# Editing a nanobody against a polyketide cyclase

The target is a polyketide cyclase from Flavobacteriaceae, possibly a single domain of it: MKINKTLKVNATASKVWEVLYTNYGDACDWASTVNESKIRNVDNSPYEGRTCSTSFGDVSEIIDHVDEEKMELQYHLDDTPFIMKAATAKWRVKSTSVNTSEVTMNLDATLATIPGILMGWMIKPKMRKDIHQTIDDLKYYIETGKQSEAKIKSDTKYIKKKGNKAA

The starting nanobody, numbered sequentially along its chain: QVQLVESGGGLVQPGGSLRLSCAASRSIDDFWLVGWYRQAPGKERESVASHILDDLIYYADSVKGRFTISRDNAKNTVYLQMNSLKPEDTAVYYCTTMGNNEPDGSWGQGTQVTVSS

Computed backbone of the complex, before any changes:
Amino acid sequence: MKINKTLKVNATASKVWEVLYTNYGDACDWASTVNESKIRNVDNSPYEGRTCSTSFGDVSEIIDHVDEEKMELQYHLDDTPFIMKAATAKWRVKSTSVNTSEVTMNLDATLATIPGILMGWMIKPKMRKDIHQTIDDLKYYIETGKQSEAKIKSDTKYIKKKGNKAA
Amino acid sequence: QVQLVESGGGLVQPGGSLRLSCAASRSIDDFWLVGWYRQAPGKERESVASHILDDLIYYADSVKGRFTISRDNAKNTVYLQMNSLKPEDTAVYYCTTMGNNEPDGSWGQGTQVTVSS
């Protein structure tokens, strides 16, 4: 499964980069697919990671590369088996004017196989929709200072789910 | 590793109902798939109903409208309500989960459902 999305953000590239990279552990503040997140240390790496509770399961997102001058960020998923058996995400931010930016996100993911169920028929369209929504959530959060409707709904559902767990 | 224990199988007449339960040894929220498969004698195992990710529910065409999957996260339990049972529903029913550290999934021992006069 591959996703490539470019969108215009009515904010400085520096502000976009702050949300994506400087505050890497705070993805749960804006991304509808991420309900909890925090920074984690990564042994034998110059880069940090983050632990995330996501719509697709719990995962670690381990930074592979950062270029702060070019505003490029790449990370991969860890803690398999996850429904995304393997995935690499890349973000790039470009300034387009004094107060506007262009953000590109590329995802290359391999999904797990489920015996006797057609994964591609049902699951891929949902995952594409949810990932596209999370990319749009970034724009909404940066431009308005508020969480999107999709983000609020996702967190509300998550909190209800946690409240139903046995102690 | 998760332990799964199915219960609620038995003998029932056509048109009857049964409710299967699957008790998990840990939180079913840890799994991106929790569901029910069945295997009839001489046939391959088939998917019956599954919760997938947050909000996808799959039903096999042969059970749509008759079977309902549900879950109680507080009890770490998944249910299969089976109504309007037919002789074709006779099988061993298995609970399964798929998630972290379980690449091939975890399976219960199975519970027999027999639909006969």

All structures and outcomes here are computed predictions, not laboratory measurements.

Round 1. The edits D55N and N100S go into the starting design, the first reference. Binder D55 forms a salt bridge with target K126, and N100 hydrogen-bonds to the target backbone at D58 and P81. The variant's predicted affinity sinks below the reference. N55 keeps only a hydrogen bond to K126, while S100 trades the old bonds for a backbone bond to target F82. Losing the charge pair may contribute, though neither edit is tested alone.

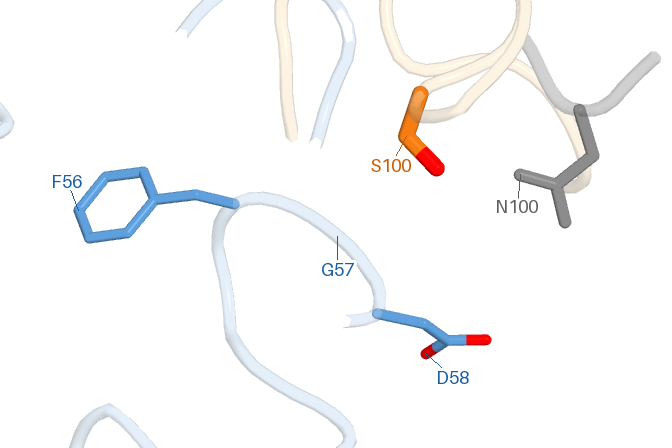
N100S near target F56, G57 and D58, with the old side chain in gray (overlaid on the new pose), the new one in orange and target residues in blue. In every panel, a dashed line is a polar contact in that particular model; the text counts only contacts that most of the models share.

Round 2. Next come S27N and N100Y. Binder S27 rests against target K165, and N100 bonds to target D58 and P81. Against the reference, the pair is predicted to win on binding, and it becomes the new reference. The pose shifts: Y100 lies against target F56 and G57 and bonds to the F82 backbone, while binder N101 takes over the bond to D58. N27 only grazes the target, so the new aromatic packing is the likelier, though unproven, cause.

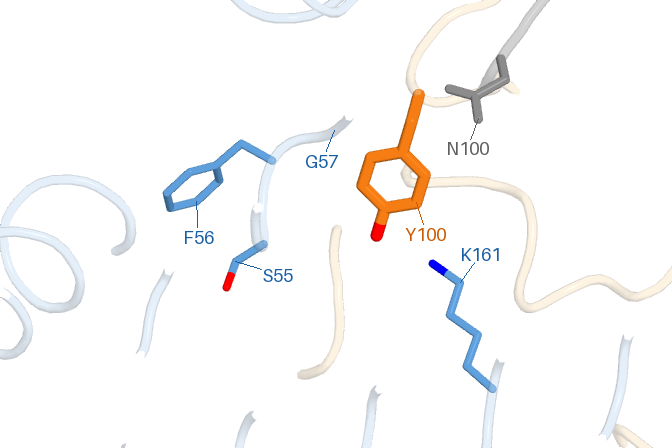
N100Y beside target S55, F56 and G57, with the old binder overlaid on the new pose.

Round 3. The edits are I52M and N101F. Binder I52 contacts target M119 and I123, while N101 bonds to the target's D58 backbone and touches P81. Modelled binding is greatly diminished, and the reference stands. No reliable pose emerges, so contacts cannot explain the drop. One possibility is that phenylalanine, with no hydrogen-bonding side chain, is a poor substitute for asparagine here.

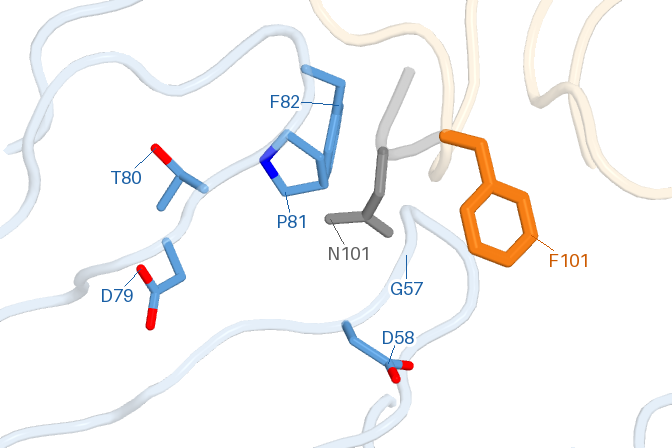
N101F with target G57, D58 and D79 through F82.

Round 4. This round tries Y58W and P103V. Binder Y58 sits against target M119, W121 and M122, whereas P103 only brushes target F82. Predicted affinity goes down, and both edits are dropped. W58 retains just M122, V103 remains peripheral, and binder D54 loses a salt bridge to target K126. The larger ring may fit this surface less well than tyrosine.

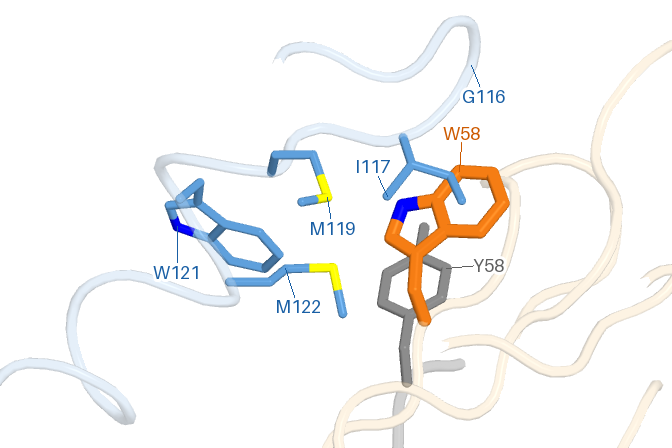
Y58W near target I117, M119, W121 and M122.

Round 5. W32F is paired with M98Q. Binder W32 contacts target F82, I83, I114 and I123, and M98 also meets I114. The variant's computed affinity rises above the reference, so both edits carry forward. F32 keeps F82, I83 and I114, Q98 moves to F82, and binder L33, L56 and Y58 gain contacts with target isoleucines. A smaller ring may let the hydrophobic faces settle together, although the glutamine could also be responsible.

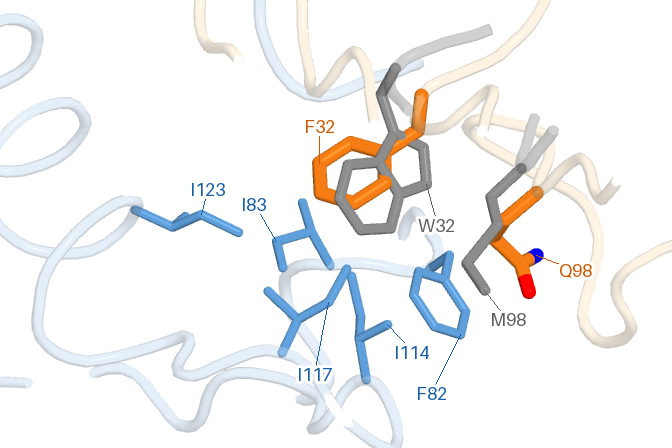
W32F and M98Q among target F82, I83, I114, I117 and I123.

Round 6. The edits are D30E and Y100E. Binder D30 touches target K165, while Y100 covers target F56 and G57 and bonds to F82. The pair is expected to lose heavily on binding against the reference, and is discarded. In a shifted pose, both glutamates make only glancing contact, and binder Y37 loses its hydrogen bond to target P115. A charged side chain probably cannot replace the ring's packing against F56.

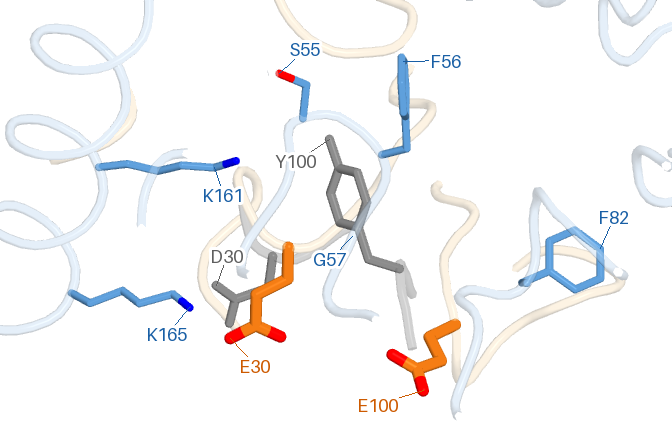
Y100E and D30E with target F56, G57, F82, K161 and K165.

Round 7. Next are L33D and G99L. Binder L33 leans on target I114, and G99 skims target F82. Predicted binding is sharply diminished, leaving the reference unchanged. D33 only grazes target L118, L99 gains nothing, and binder Y37 and N101 lose their bonds to the target backbone. A carboxylate beside a hydrophobic patch is plausibly costly, and replacing glycine may also distort CDR3, the third binding loop.

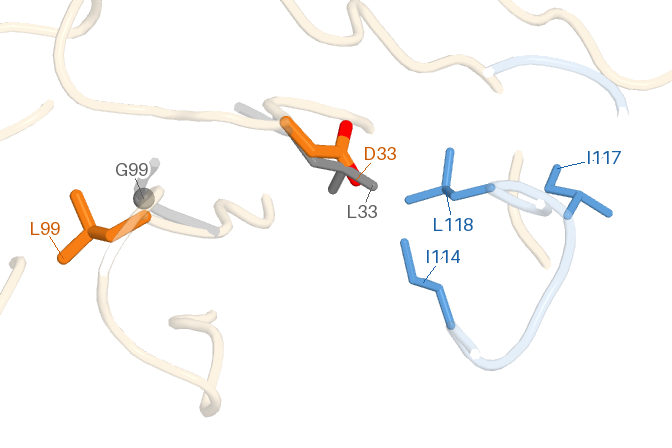
L33D and G99L with target I114, I117 and L118.

Round 8. This round introduces D55W and N101W. Binder D55 pairs with target K126, and N101 engages target D58 and P81. Predicted affinity goes down steeply, and neither edit is kept. The pose moves, with W55 on target M122 and W101 bonding to the target's F56 backbone while touching G57, T80 and P81. These contacts apparently cannot repay the lost salt bridge and the separation of binder F32 from target F82 and I83.

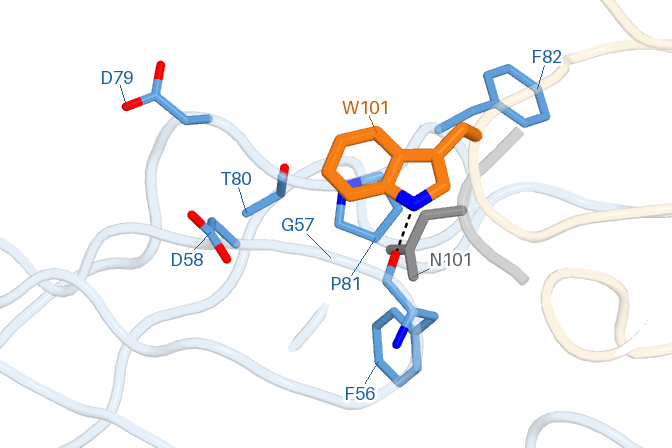
N101W near target F56, G57, D58, T80 and P81, with the old binder overlaid on the new pose.

Round 9. I52F comes with E102P. Binder I52 now contacts target I117 and I123, while E102 hardly reaches target F82. The variant's modelled affinity falls below the reference, which stays in place. F52 meets target M122 and I123, and P102 meets P81 and F82, but binder F32 loses F82 and Y58 loses I117. Extra bulk or a stiffer loop may create contacts at the expense of more useful ones.

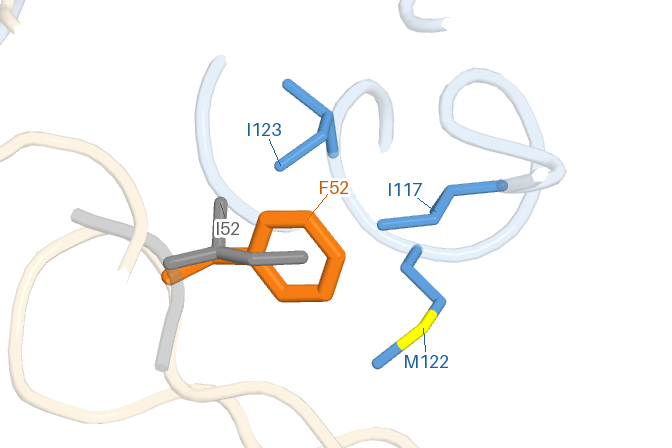
I52F beside target I117, M122 and I123.

Round 10. The edits are L53E and P103F. Binder L53 lies against target K126, and P103 lightly touches target F82. Against the reference, the pair is predicted to lose badly on binding, and is set aside. The pose is too uncertain to show why. Although glutamate near lysine suggests a salt bridge, proximity alone does not ensure a suitable geometry.

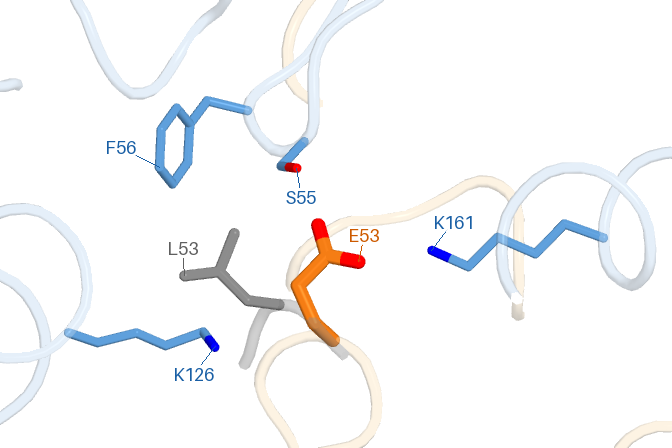
L53E with target S55, F56, K126 and K161, the variant overlaid on the earlier pose.

Round 11. Next come L56E and Y58D. Binder L56 contacts target M122, I123 and K126, and Y58 contacts target I117 and M122. Computed binding is diminished, so the reference holds. The binder's E56 loses I123 and forms no salt bridge with K126, while its new D58 keeps the tyrosine's partners. Those partners are hydrophobic and probably compensate poorly for stripping water from an acid.

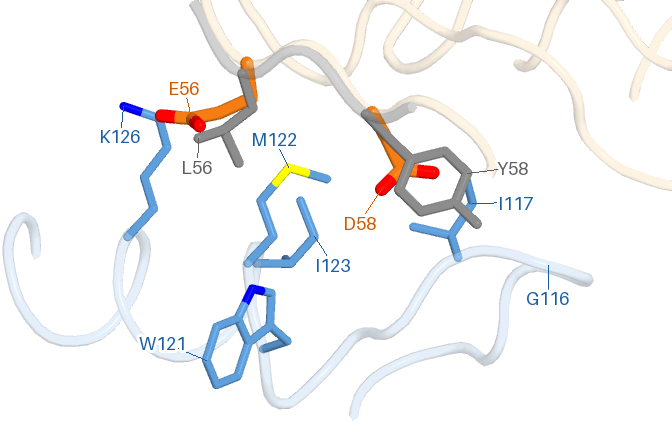
Y58D and L56E near target I117, M122, I123 and K126.

Round 12. This round tries D55E and G105F. Binder D55 makes the salt bridge to target K126, and G105 has no consistent target contact. Predicted affinity goes up, making this the reference. E55 preserves the bridge, F105 reaches target F82, I114 and P115, and binder Y37 and L53 add packing against target P115 and F56, respectively. Covering more hydrophobic surface is a plausible explanation, though the longer acid may contribute too.

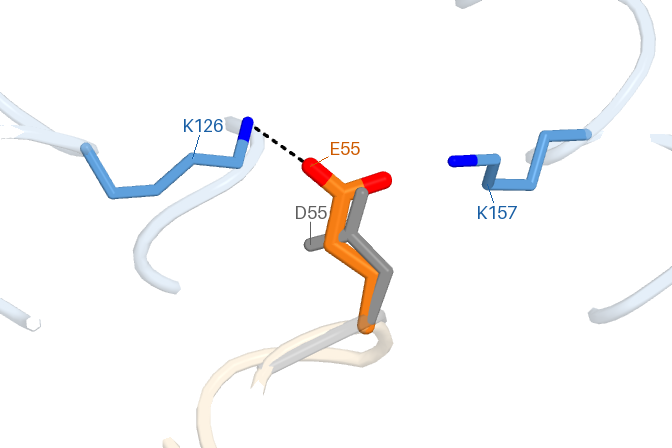
D55E with target K126 and K157.

Round 13. G99T is paired with E102S. Both original binder residues only skim target F82. The variant's expected affinity sinks below the reference, and the edits are dropped. The replacements remain marginal, but binder N101 loses its hold on target D58. The same loss accompanies G99L, suggesting that glycine permits a loop shape that positions N101.

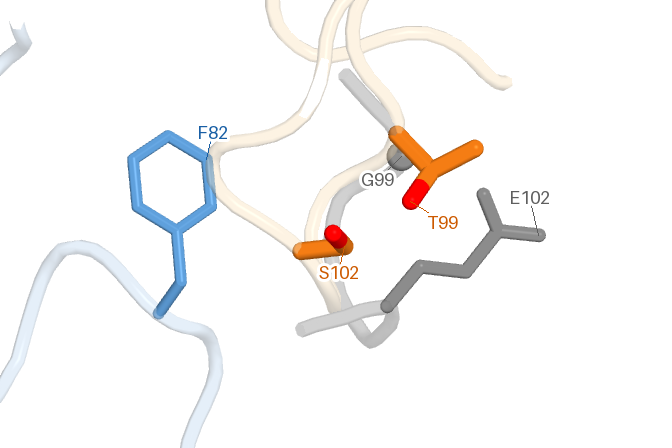
G99T and E102S beside target F82.

Round 14. The edits are F32Y and L33V. Binder F32 nestles against target F82, I83 and I114, while L33 now just brushes I114 and I117. The pair loses by a wide margin on predicted binding, and the reference remains. The pose shifts, placing Y32 on target I83, I117 and I123 and V33 on L118 and M119, while binder Y37 lets go of target P115. The added hydroxyl may suit the nonpolar site poorly, but valine's effect cannot be separated.

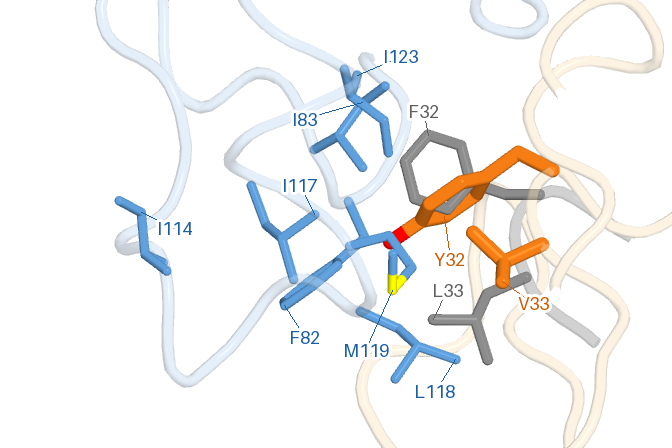
F32Y and L33V among target F82, I83, I114, I117, L118, M119 and I123.

Round 15. N101K comes with E102S. Binder N101 bonds to the target's D58 backbone and rests against D58 and P81, while E102 grazes target F82. Modelled binding is diminished, and neither edit is kept. K101 bonds to the target backbone at D58 and D79 but loses the packing, and binder Y37 and F105 lose P115 and F82, respectively. Lysine may be too long here, although E102S, shared with round 13, could contribute to both declines.

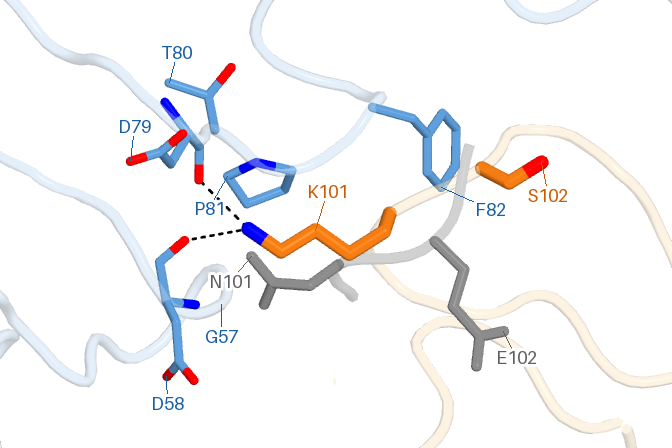
N101K and E102S near target D58, D79, P81 and F82.

The best design is the reference from round 12, carrying S27N, W32F, D55E, M98Q, N100Y and G105F. Its predicted binding is far better than the start's, and its modelled interface is moderately confident.

Its sequence: QVQLVESGGGLVQPGGSLRLSCAASRNIDDFFLVGWYRQAPGKERESVASHILDELIYYADSVKGRFTISRDNAKNTVYLQMNSLKPEDTAVYYCTTQGYNEPDFSWGQGTQVTVSS

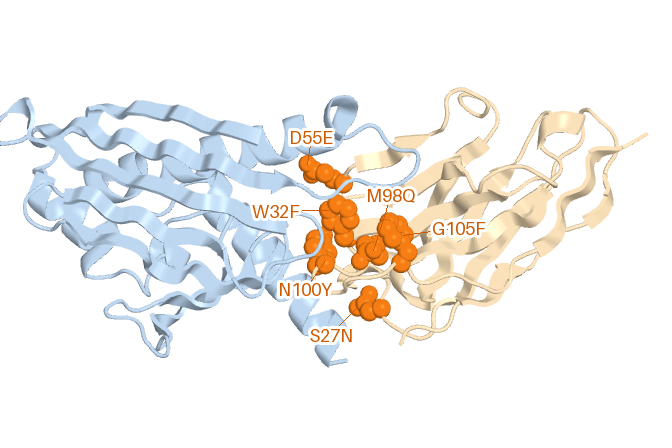
The final complex, with the target in pale blue, the binder in pale orange and side chains that differ from the start as orange spheres.

The predictions favor a binder that covers the target's hydrophobic surface with well-fitted side chains. Phenylalanines at binder positions 32 and 105 share target F82 and I114, with Q98 alongside F82. Aliphatic I52 and L56 and aromatic Y58 cover target I117, M122 and I123, while L53 and a tyrosine at 100 meet target F56.

Polar contacts complete the favored arrangement. An acid at binder position 55 pairs with target K126, and binder D54 pairs with target K157 and K161. The binder's Y37 and compact N101 hydrogen-bond to the target backbone at P115 and D58, with glycine at 99 probably supporting the loop.

Because the edits come in pairs, these preferences remain inferences. Within that limit, the predictions favor avoiding acids at binder positions 33, 53, 56, 58 and 100, larger residues at 52, 58, 99 and 101, and even conservative changes to F32 and L33 together.